Tuning a minibinder against chloroplast ribosomal protein S8

The target is the chloroplast 30S ribosomal protein S8, a component of the small ribosomal subunit. The site is a largely hydrophobic surface made from a helix, neighboring strands and the loops around them. All structures here are computed, and the effect of each sequence change is inferred from those predictions rather than measured.

Target sequence: MVRISVLADALKTMYNAERKGKRQVLIRPASKVVIKFLQLMQKHGYIGEFEYVDDHRAGKIVVELNGRLNKCGVISPRYDIVHSQIEDWIGRLLPSRQFGMIVLTTSAGIMDHEEARRKRVGGKVLGFFY

Starting binder: PDPEMVRMARELVRLFAGNLQLLAFLATMLARKMKIEKGISRDEVIREVESLLSPDQRREFREHLD

The binder's first helix lies against the target's Trp89, while its second runs past Ile75, Tyr79, Leu93, Phe99 and Tyr130. Below, residues numbered up to 66 belong to the binder, and higher numbers to the target. Each mutant is compared with the parent sequence, the best design so far, and its mutations carry forward only if it improves on that parent.

1. What do E11F, F25I and L30R do together? Predicted binding is about unchanged. Phe11 extends the old Trp89 contact to Arg92 and Leu93, and Arg30 adds hydrogen bonds to the backbone of those last two. The smaller Ile25 keeps Phe128 and picks up Ile75, but loses Leu94, Ile102 and Tyr130. Gains and losses may cancel.

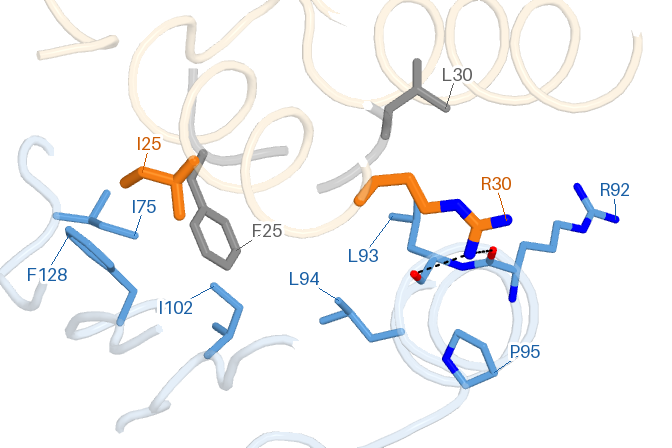
F25I and L30R near Ile75, Arg92, Leu93 and Phe128, with old side chains in gray, new ones in orange and target residues in blue. Throughout, dashed lines are the polar contacts of just the one model drawn; the text follows the consensus of the predictions, so the two can differ.

2. How does the design respond to L26N and I36D? It becomes a poorer predicted binder, with no reliable placement on the target. In the parent, Leu26 rests on Leu93 and Ile36 on Phe99. Short polar side chains probably cover these greasy surfaces badly, though either mutation could be responsible.

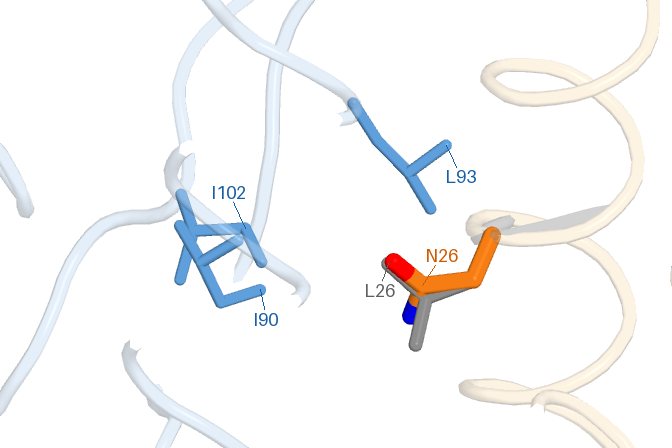
L26N, overlaid on the parent's pose, with the target's Ile90, Leu93 and Ile102.

3. What about R14Y with L26F? The mutant is neither a better nor a poorer predicted binder. Arg14 only grazed Gln85, and Tyr14 makes no lasting contact. Phe26 reaches beyond Leu93 to Trp89, Ile90 and Ile102, so a larger hydrophobe seems to fit, without a net benefit in this pair.

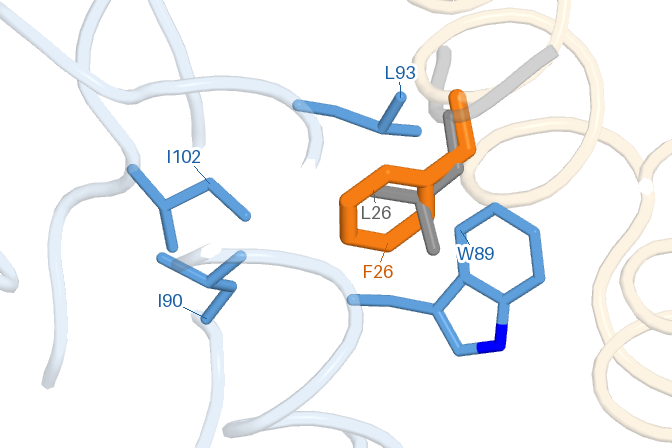
L26F beside the target's Trp89, Ile90, Leu93 and Ile102.

4. What happens with Q21W and L65Y? The prediction hardly moves. Gln21 hydrogen-bonded to the backbone of Val74 and Ser76, and Trp21 instead lies against that stretch, perhaps an even trade. Tyr65 finds no steady partner, and the binder's His64 loses its backbone hydrogen bond to Lys71.

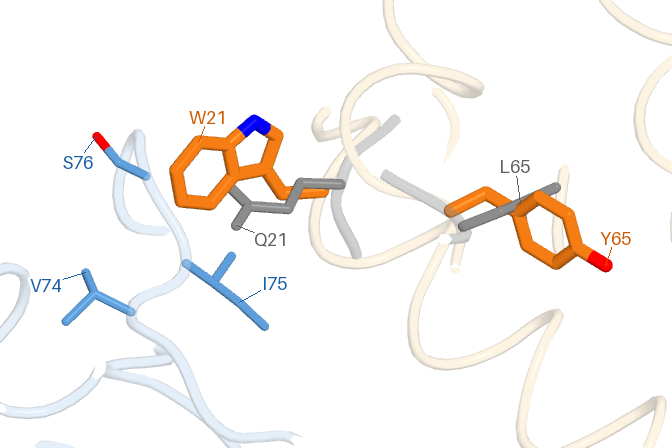
Q21W and L65Y, with the target's Val74, Ile75 and Ser76.

5. Where do N19A, Q21V and M29Y lead? They give a poorer predicted binder whose position is uncertain. Alanine and valine cannot make the side-chain hydrogen bonds that Asn19 offered the Pro77 backbone and Gln21 offered its neighbors. A rigid tyrosine may also fit badly where flexible Met29 nestled among Leu93, Leu94 and Tyr130.

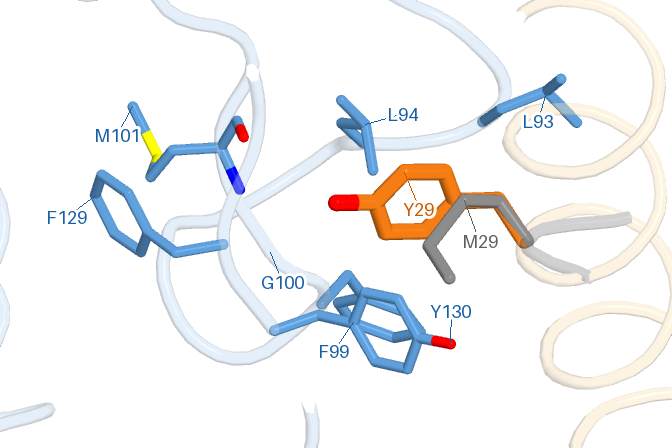
M29Y, superimposed on the parent's pose, near Leu93, Leu94, Phe99 and Tyr130.

6. How do L12I, L15P and H64Q fare? This mutant is a poorer predicted binder, and no dependable complex emerges. Leu12 and Leu15 both leaned on Trp89, with Leu15 also touching Gln85, while His64 bonded to Lys71 through the backbone. Proline disrupts helical hydrogen bonding and isoleucine suits helices less than leucine, so a distorted first helix is plausible.

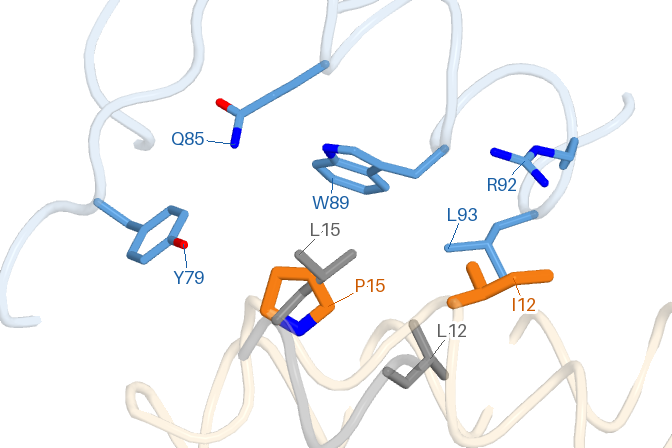
L15P and L12I, with the target's Tyr79, Gln85, Trp89 and Leu93.

7. What is the effect of I36E and R59K? Predicted binding stays level. Glu36 only brushes Phe99, where Ile36 sat against it, and the binder's Arg32 also stops packing on that ring. Position 59 stays out of the interface. Since an acid is tolerated at 36, L26N looks the likelier cause of the second mutant's decline.

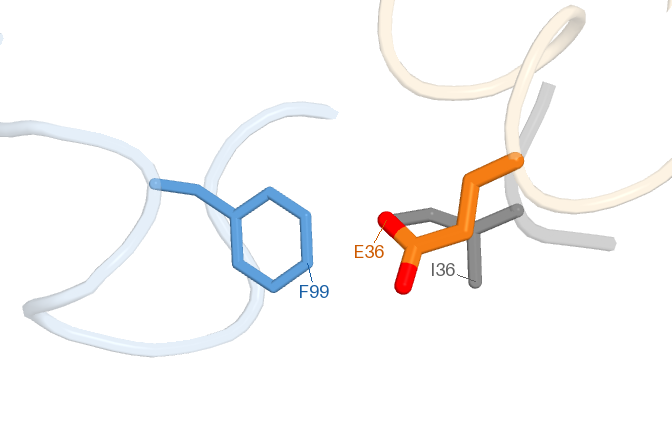
I36E next to the target's Phe99.

8. And Q21Y with L65Q? The result is a comparable predicted binder. Tyr21 exchanges glutamine's hydrogen bonds for packing against Val74, Ile75 and Phe128, while Gln65 gives up a faint touch on Lys71. As with tryptophan, a ring appears to stand in for Gln21 without surpassing it.

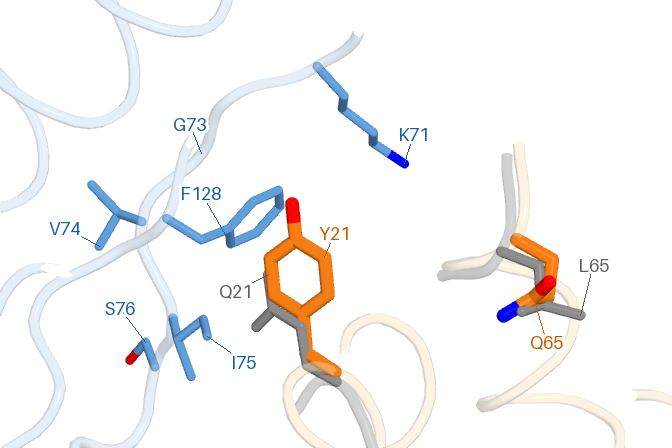
Q21Y and L65Q, with the target's Lys71, Val74, Ile75 and Phe128.

9. What does Q21G do alone? It makes a better predicted binder and becomes the parent sequence. Gly21 loses the hydrogen bonds and merely skims the target, and a few contacts elsewhere disappear, including Thr28 on Tyr130. However, Asn19 now packs against Pro77, and Phe25 against Ile75. Removing the side chain may let these neighbors settle onto the target's loop, which the bulky rings tried earlier would not encourage.

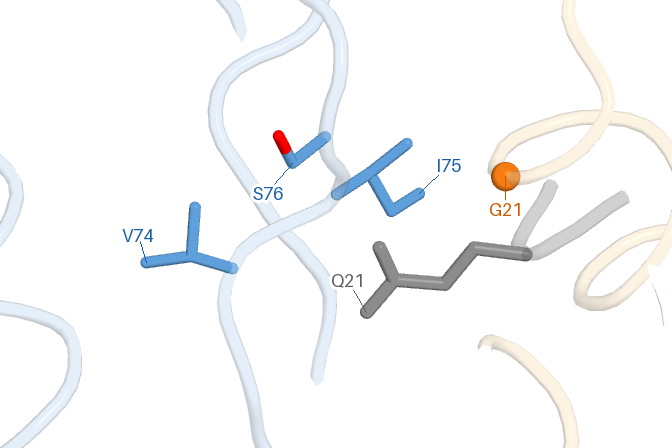
Q21G alongside the target's Val74, Ile75 and Ser76.

10. What follows from L12I, F25W and R32W? The outcome is a poorer predicted binder, without a trustworthy pose. Phe25 sat among Ile75, Leu94, Ile102, Phe128 and Tyr130, a pocket that tryptophan may overfill. The mutant also alters Leu12 at Trp89 and replaces Arg32, which bonded to the Phe99 backbone, so the cause is unresolved.

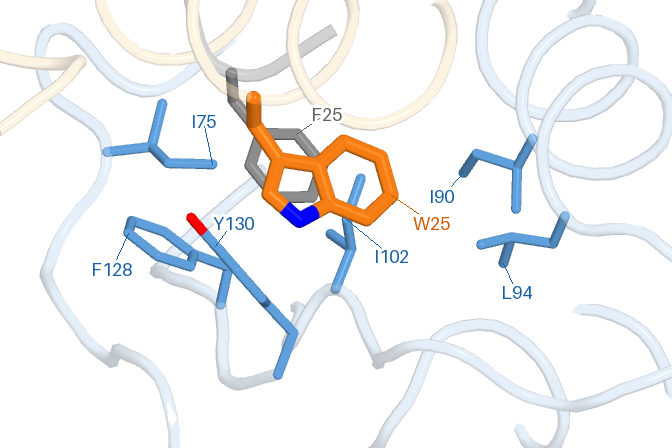
F25W among the target's Ile75, Leu94, Ile102, Phe128 and Tyr130.

11. How about L12F, N19Q and L30F? Together they make a poorer predicted binder. Phe12 adds Leu93 to its Trp89 contact, and Phe30 stays on Leu93. The longer Gln19 keeps Tyr79 but loses both the hydrogen bond and the packing with Pro77, suggesting that asparagine's length matters. The binder's Phe16, Leu22 and Phe25 also shed contacts, perhaps displaced by the added bulk.

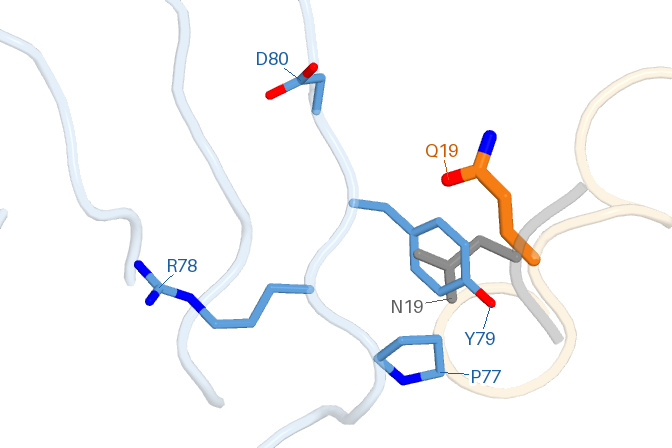
N19Q beside the target's Pro77, Arg78 and Tyr79.

12. What comes of L22W and K33W? The mutant is a far poorer predicted binder and cannot be placed with confidence. Leu22 was tucked among Ile75, Tyr79 and Ile86, whereas Lys33 only skirted Arg92 and Leu93. Crowding at the more enclosed position 22 is the likelier explanation.

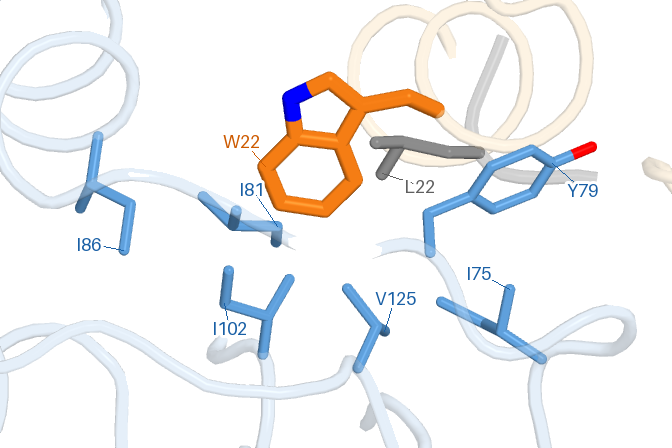
L22W with the target's Ile75, Tyr79, Ile81 and Ile86.

13. How do L12D and L65E play out? They yield a much poorer predicted binder, with no settled binding mode. Leu65 scarcely met Lys71 and has been replaced harmlessly before. Suspicion falls on Asp12, which puts a charge where leucine covered Trp89. Isoleucine and phenylalanine here also appeared in poorer mutants, so shape may matter alongside hydrophobicity.

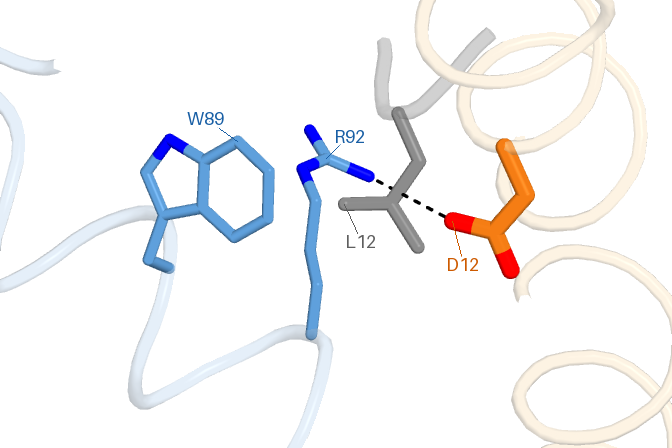
L12D near the target's Trp89 and Arg92.

14. What changes with R32Q and I36R? This is a better predicted binder, and both mutations enter the parent sequence. Gln32 stays against Tyr130 but drops the hydrogen bond to the Phe99 backbone. Arg36 takes over isoleucine's packing on Phe99, where its long, positively charged side chain could suit the aromatic face. Neither mutation is tested alone.

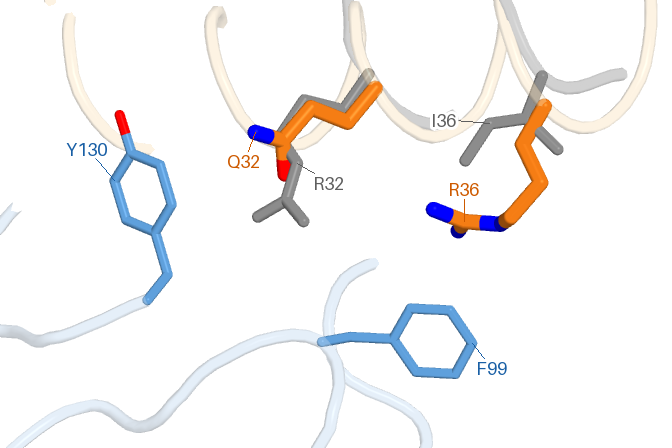
R32Q and I36R with the target's Phe99 and Tyr130.

15. What do L15G, Q32R and H64F bring? A better predicted binder results, and it becomes the parent. Arg32 returns, now alongside Arg36, and restores the hydrogen bond to the Phe99 backbone. Gly15 gives up most of leucine's contact with Gln85, and Phe64, like the histidine before it, only grazes the target. The binder's Glu11 also gains a salt bridge to Arg92. These polar contacts may contribute, but no single mutation can be credited.

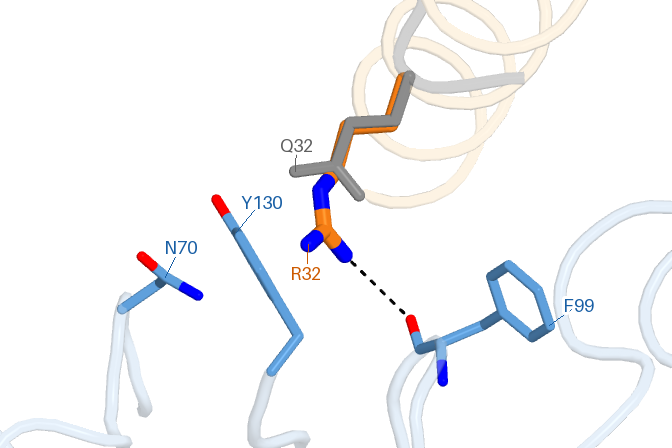
Q32R near the target's Asn70, Phe99 and Tyr130.

16. What is the result of L22N and F25Y? The design becomes a far poorer predicted binder, lacking a credible docked structure. Leu22 contacted Ile75, Tyr79 and Ile86, and Phe25 contacted Ile75, Leu94, Ile102 and Phe128. Both mutations put polar groups into these hydrophobic surroundings, where they would probably lose water without finding new partners.

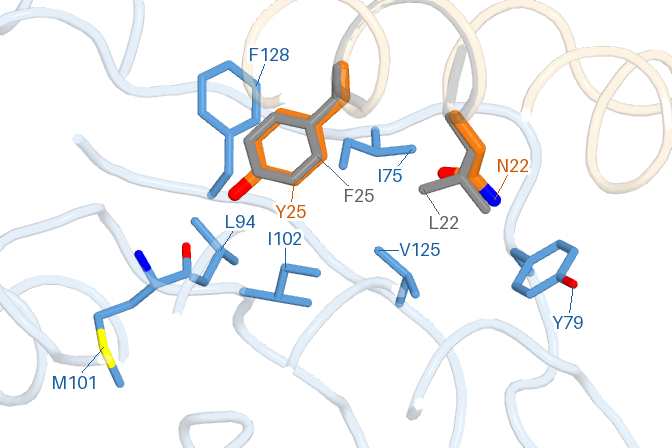
F25Y and L22N, laid over the parent's pose, with Ile75, Tyr79, Leu94, Ile102 and Phe128.

17. What do A9V and R42P do? They produce a better predicted binder, and both are kept. Neither position has a steady target contact before or after, so the contacts do not explain the gain. An effect on the binder's own fold is possible.

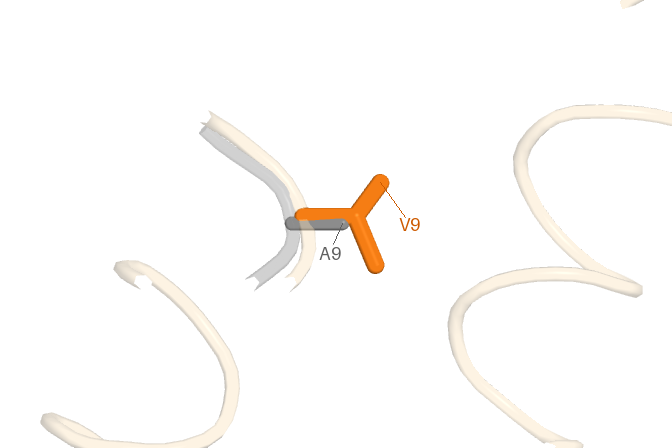
A9V, with no target residue close enough to be drawn.

That last mutant is the best overall, and a far better predicted binder than the start, with a confidently modelled interface. It carries A9V, L15G, Q21G, I36R, R42P and H64F.

Final binder: PDPEMVRMVRELVRGFAGNLGLLAFLATMLARKMKREKGISPDEVIREVESLLSPDQRREFREFLD

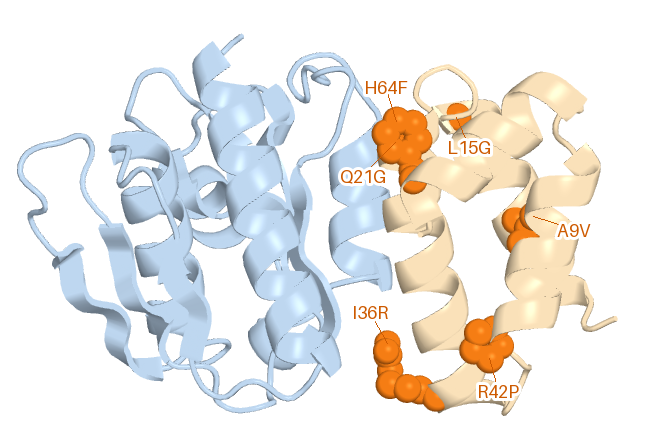
The final complex, with the target in pale blue, the binder in pale orange and side chains that differ from the start as orange spheres.

For this target, the predictions favor a well-fitted hydrophobic core. Leu22 sits among the target's Ile75, Tyr79 and Ile86, and Phe25 fills the pocket around Leu94, Ile102 and Phe128. Leu26, Met29 and Leu30 cover Leu93, while Met8, Leu12 and Phe16 gather on Trp89.

Around that core, they favor Asn19 for its hydrogen bond to the Pro77 backbone, glycine beside it at 21, Glu11 opposite Arg92, and arginines at 32 and 36 against Tyr130 and Phe99.

They disfavor polar side chains at 12, 22 and 26, tryptophan at 22 or 25, tyrosine at 25, and proline at 15, although each warning comes from mutants with several changes. Extra contacts alone do not ensure a better predicted binder: the only mutation shown to help by itself removes a side chain.